Student: The target is an SRPBCC family protein from Salegentibacter: MESIEHVNYIKAPIAKVYKTLTTKEGLGNVWTKKLKVKPEIGFVNEFDFDEGYITKFKVIELIENNKIVWECIASDEEWVGTKVSFGLSEKDNVTTVTLKHYYWRERTGFYRWCNYNWAMFLYRLKTYIEN

The starting nanobody, numbered sequentially along its chain, is: QVQLVETGGGLVQPGGSLKLSCAASGSPVSMYVVGWYRQAPGKQRELVATMRPSGSTYSEDSVKGRFTISRDNAKNTVYLQMNSLKPEDTAVYYCNARDVFFDAPDYWGQGTQVTVSS

In silico complex, binder last:
Amino acid sequence: MESIEHVNYIKAPIAKVYKTLTTKEGLGNVWTKKLKVKPEIGFVNEFDFDEGYITKFKVIELIENNKIVWECIASDEEWVGTKVSFGLSEKDNVTTVTLKHYYWRERTGFYRWCNYNWAMFLYRLKTYIEN
Amino acid sequence: QVQLVETGGGLVQPGGSLKLSCAASGSPVSMYVVGWYRQAPGKQRELVATMRPSGSTYSEDSVKGRFTISRDNAKNTVYLQMNSLKPEDTAVYYCNARDVFFDAPDYWGQGTQVTVSS
């Protein structure tokens, strides 16, 4: 099983970062404009990339200001069964965000394309929160 | 930066078939989420079918089983095979490409007319 892993540093309180990653408003400014999101274990987050189908991530873990885990239950076949996690910690008014997208079956061309796009996600997250 | 050119449209009788082509230049088509959209006179543009860089496909319910999106990476071309055509399929068909998994600027072709009538 393969994993995509990135780290990012955001000059903001951890509560603001956690809120951005768990709410419709936050993710709607960072990822997709058409979405359904709630910070509730068992809720199925929906992200519409204007591709005719909805990418669905079930919320499987939430620890406030600490950890968020999603399981992909509908999307591209390579994504189904994978998990996305955000690990958060704060020191000296800087929040560290550790992103993992794990349980990929292999490192395909699509895996590498997503690796680049997840790095861009973290850059957009930083830019949104800090500005 | 990718340029997209659609061909293969035309006039066809109900029940007929057409194959649309979208020739891409400037970038490999496999780098994009590619799609076919259509717009009938006086209606909003609607999605017909998409393919992700992975090769995974989606088709709208109204065309499922009749239309198939495909890609030939060696020719840098995307196709839409349209079978069992109906008058309701009459529209300008557009090829589309997008290179990120965010809401981002899209690349569009100029479109090709498909007319289904007796």

Every structure and outcome here is a model's prediction, and none is an experimental finding.

Student: What happens in the first round, with the binder edits S54D in CDR2 and R98F in CDR3?

Tutor: The pair is disfavored by the calculation, and no reliable pose emerges. S54 originally hydrogen-bonds to target D76 and rests against target F110, while R98 grazes target F49 and D50. Aspartate beside D76 could cause repulsion, and phenylalanine removes a positive charge near D50, but either edit could be responsible.

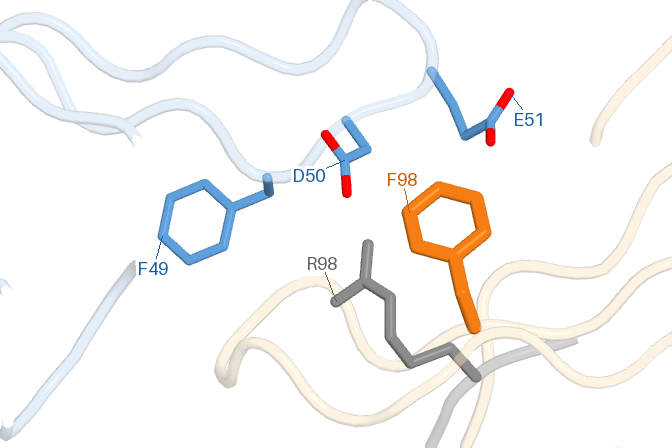
R98F near target F49, D50 and E51, with the old side chain gray, the new one orange and target residues blue. Only one of the repeated predictions is pictured each time, with dashes for its possible hydrogen bonds; a bond that most other predictions lack is treated as absent in the text.

Student: What about V100P in CDR3?

Tutor: The predicted effect is neutral. Valine only brushes target W113 and N117, whereas proline packs against W113. Binder R98 gains a hydrogen bond to the target's D50 backbone, but binder S56 loses its bond to target D76. These changes may offset each other, and the starting design stays.

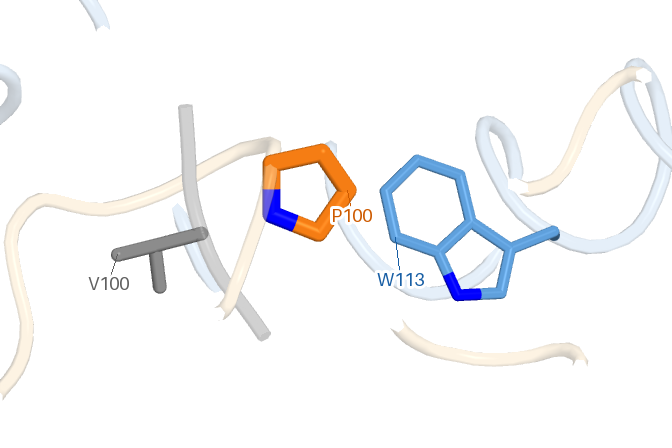
V100P beside target W113, with the old binder laid onto the new pose.

Student: And F102P, further along that loop?

Tutor: The calculation disfavors it and cannot place the variant with confidence. F102 lies against target W31, N117, M120, F121 and R124, a largely hydrophobic helical surface. Proline probably covers too little of it and may also constrain the loop.

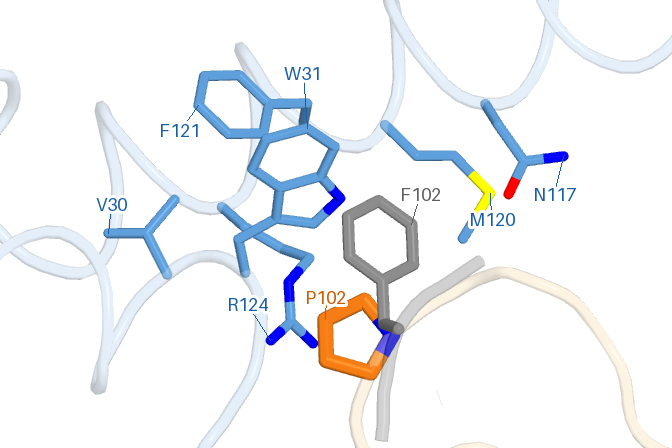
F102P laid onto the earlier pose, near target W31, N117, M120, F121 and R124.

Student: How do V33I in CDR1 and F101I in CDR3 fare together?

Tutor: Their predicted effect is negative, with no dependable pose. V33 hardly reaches target W113. F101, however, nestles among target W31, F49, W79, W113, N117 and W118, and its backbone hydrogen-bonds to W31 and N117. Isoleucine is hydrophobic but lacks a flat ring, which may matter among so many aromatics. V33I could also contribute.

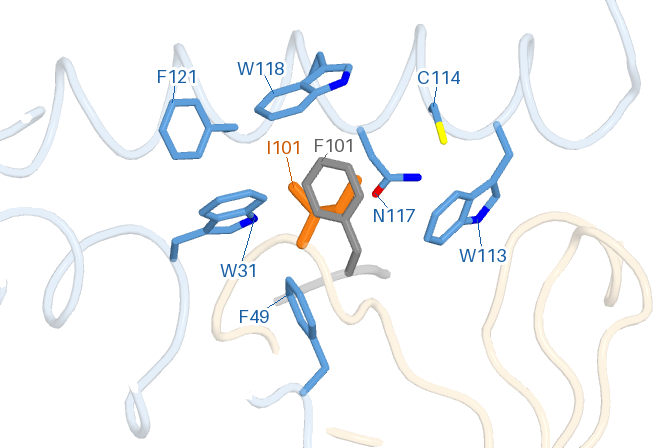
F101I among target W31, F49, W113, N117 and W118.

Student: What about S54K with S56A in CDR2?

Tutor: These are disfavored too, and the binder's placement is uncertain. Both serines hydrogen-bond to target D76. Alanine has no hydroxyl to offer, and lysine, despite its complementary charge, may be too long here. Both substitutions tried at 54 fit a preference for a small, neutral donor, though neither comes alone.

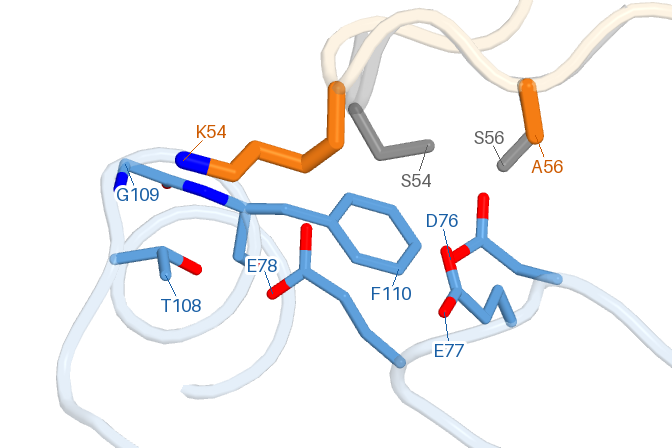
S54K and S56A laid onto the earlier pose, near target D76, E77, E78 and F110.

Student: Suppose the edits are S56T and R98Y?

Tutor: The predicted effect is negative, and there is no trustworthy pose to inspect. Threonine keeps the hydroxyl that S56 offers target D76 but adds a methyl group. Tyrosine, like phenylalanine earlier, removes the binder's positive charge near target D50. Crowding or lost attraction could explain the result.

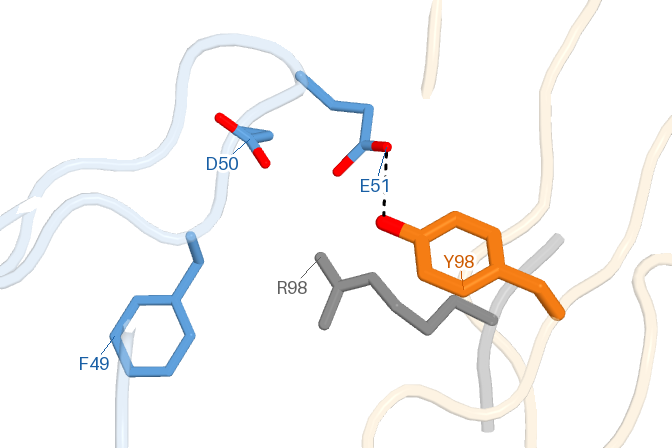
R98Y near target F49, D50 and E51.

Student: What does F102T do?

Tutor: It is disfavored by the calculation, again without a convincing pose. Threonine is small and polar, a poor substitute for a ring lying against target W31, M120 and F121. Since proline also fares worse, lost hydrophobic coverage is a plausible common cause. The starting design remains the best so far.

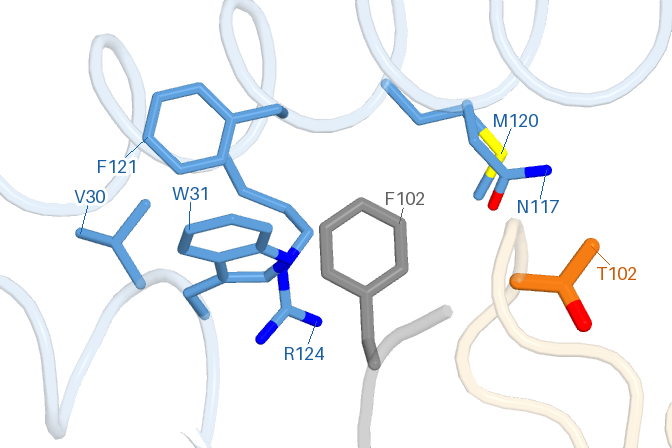
F102T laid onto the earlier pose, near target W31, N117, M120, F121 and R124.

Student: And D106R in CDR3?

Tutor: The predicted effect is positive. The aspartate has no stable contact with the target, whereas arginine forms a salt bridge with target E51. Binder Y37, in the framework, also gains a hydrogen bond to E51. A long, positive side chain appears to suit this acidic patch, and D106R is carried forward.

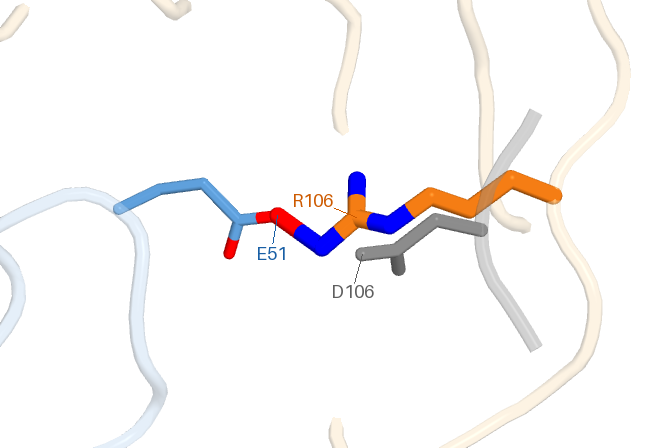
D106R near target E51.

Student: What comes of adding V33A in CDR1 and Y58N in CDR2?

Tutor: The calculation favors them, and both join the best design so far. Binder position 33 makes no lasting target contact before or after. Y58 rests on target E51 and G52, while asparagine hydrogen-bonds to the E51 backbone, packs against target Y53 and bonds to it through its own backbone. Binder F101 also recovers its backbone bond to target W31, although binder D103 comes near the like-charged target D50. The new hydrogen bonds plausibly help, but an indirect benefit from V33A remains possible.

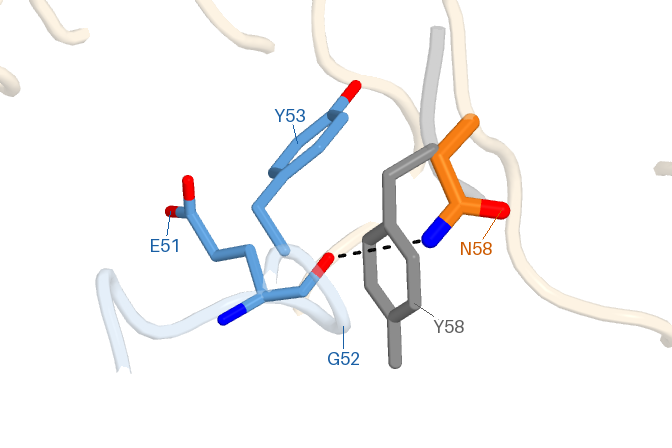
Y58N beside target E51, G52 and Y53.

Student: How about F101D with F102L?

Tutor: The predicted effect is strongly negative, and no credible pose is found. Aspartate would put a charge among the target tryptophans that surround F101, where burying it should be costly. Leucine stays hydrophobic but may cover less of target M120 and F121 than F102 does. Their separate costs are unknown.

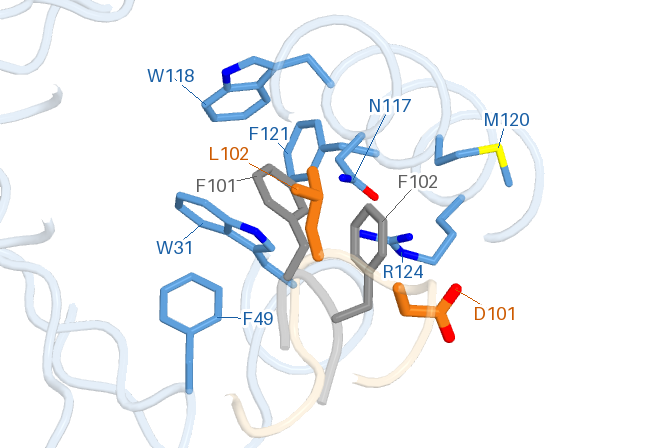
F101D and F102L near target W31, F49, W118, M120 and F121.

Student: What about T57I in CDR2 with D99Y in CDR3?

Tutor: This pair is strongly favored, and both edits are kept. Binder position 57 only skims target Y53 with either side chain. D99 just reaches target N117, whereas tyrosine packs against target W113 and N117 and hydrogen-bonds to N117. Binder R98 switches its salt bridge from target E51 to D50, and binder V100 loses its packing on W113. Tyrosine's mix of aromatic surface and polarity seems the likelier source of the gain, though it is not isolated.

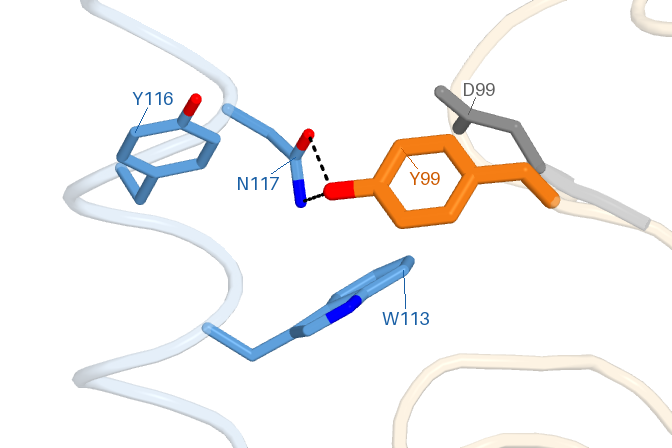
D99Y near target W113, Y116 and N117.

Student: What does R98M do to that design?

Tutor: Its predicted effect is negative. Arginine forms a salt bridge with target D50 and a hydrogen bond to the target's F49 backbone, while methionine merely grazes F49. Binder S56 also loses its bonds to target Y53 and D76. This single edit suggests that arginine's charged, hydrogen-bonding tip matters, consistent with the rounds containing R98F and R98Y.

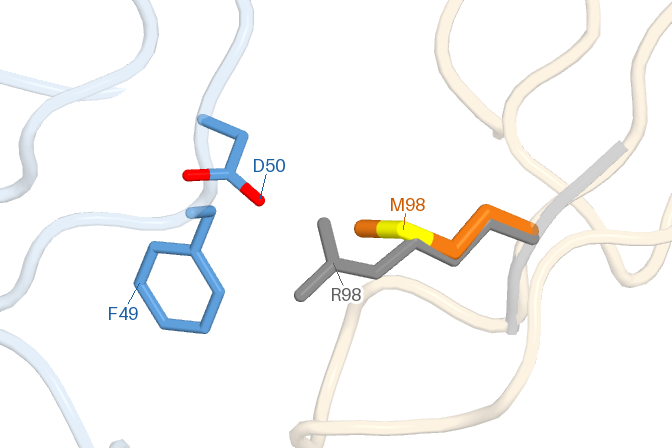
R98M near target F49 and D50.

Student: And R52P in CDR2 together with Y99A?

Tutor: The calculation disfavors them by a wide margin. R52 packs against target Y53 and D76 and forms a salt bridge with D76, but proline retains only the D76 packing. Alanine gives up Y99's contacts with target N117 and scarcely touches target W113. Binder L47 and T50 also lose contact with target E51, and T50 loses its bond to Y53. New packing of binder V100 on Y53 and binder F101 on target C114 apparently cannot compensate.

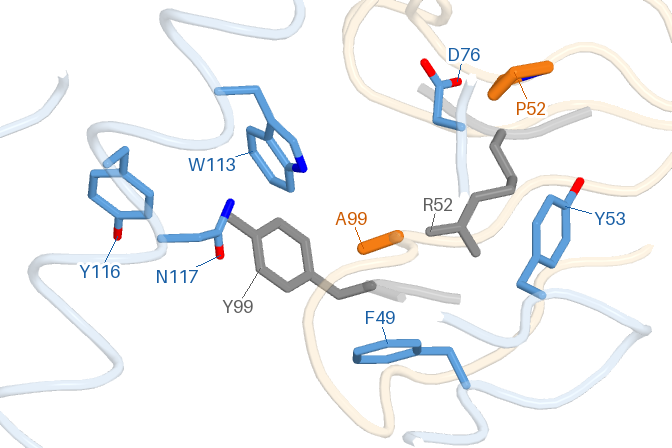
R52P and Y99A near target Y53, D76, W113 and N117.

Student: What happens with Y99N and V100T?

Tutor: The predicted effect is negative. Asparagine keeps a hydrogen bond to target N117 but loses tyrosine's packing against it and target W113. Threonine only brushes target F49 and W113, whereas valine packs on F49. The hydrogen bond alone seems insufficient, though packing is lost at both positions.

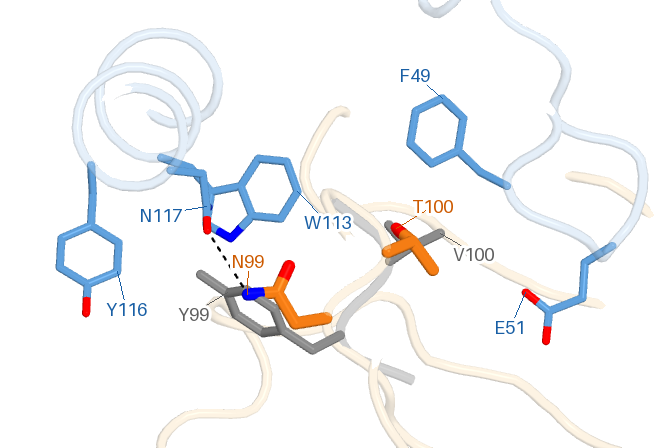
Y99N and V100T near target F49, W113 and N117.

Student: How do P53I in CDR2 and F101Q fare?

Tutor: They are heavily disfavored, leaving the pose unresolved. Binder P53 sits against target F110 and W113, and isoleucine may alter that fit or the loop's shape. Glutamine brings a polar amide to the aromatic pocket that F101 fills. Every replacement of F101 fares worse, but always alongside another edit.

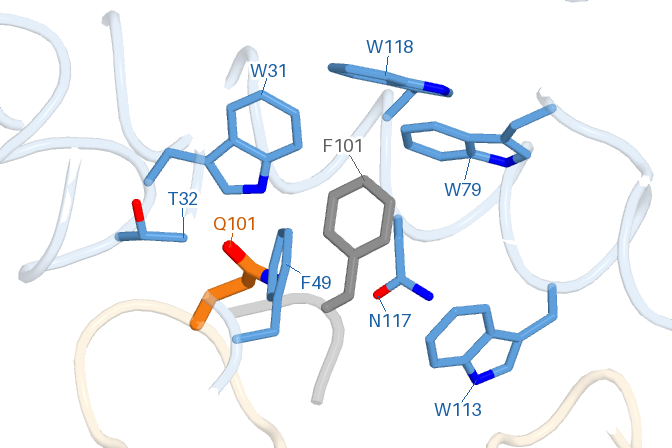
F101Q laid onto the earlier pose, among target W31, F49, W79, W113 and W118.

Student: Which design is best overall?

Tutor: The one carrying V33A, T57I, Y58N, D99Y and D106R. It is strongly favored over the start, and its interface is predicted with confidence. Its sequence is: QVQLVETGGGLVQPGGSLKLSCAASGSPVSMYAVGWYRQAPGKQRELVATMRPSGSINSEDSVKGRFTISRDNAKNTVYLQMNSLKPEDTAVYYCNARYVFFDAPRYWGQGTQVTVSS

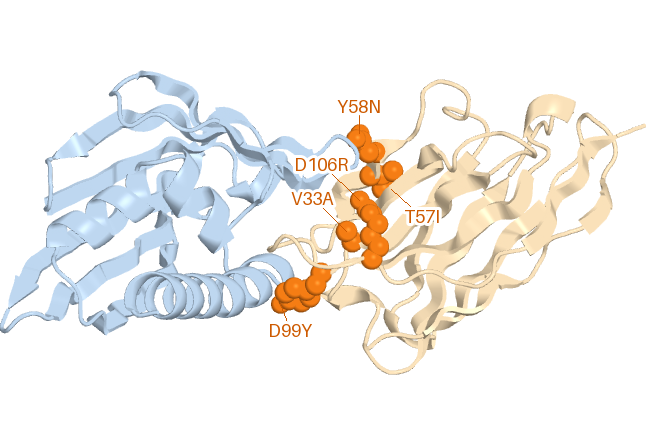
The final complex, with the target pale blue, the binder pale orange and side chains that differ from the start as orange spheres.

Student: So what does this target want from a binder?

Tutor: The predictions favor aromatic CDR3 side chains against the target's helices. Binder F101 fills the pocket of W31, W79, W113 and W118, binder F102 covers M120 and F121, and binder Y99 lies against W113 and N117.

Along the target's acidic D50 and E51, they favor arginines at binder positions 98 and 106, supported by binder Y37. In CDR2, the favored design has R52 and the small hydroxyls of S54 and S56 engaging target D76, P53 against target F110 and W113, and N58 hydrogen-bonding to target E51 and Y53.

The calculations argue most directly against putting small residues at binder position 102 or removing the charge at 98. From paired edits, they also caution against replacing the rings at 99 and 101 or disturbing the CDR2 residues around target D76.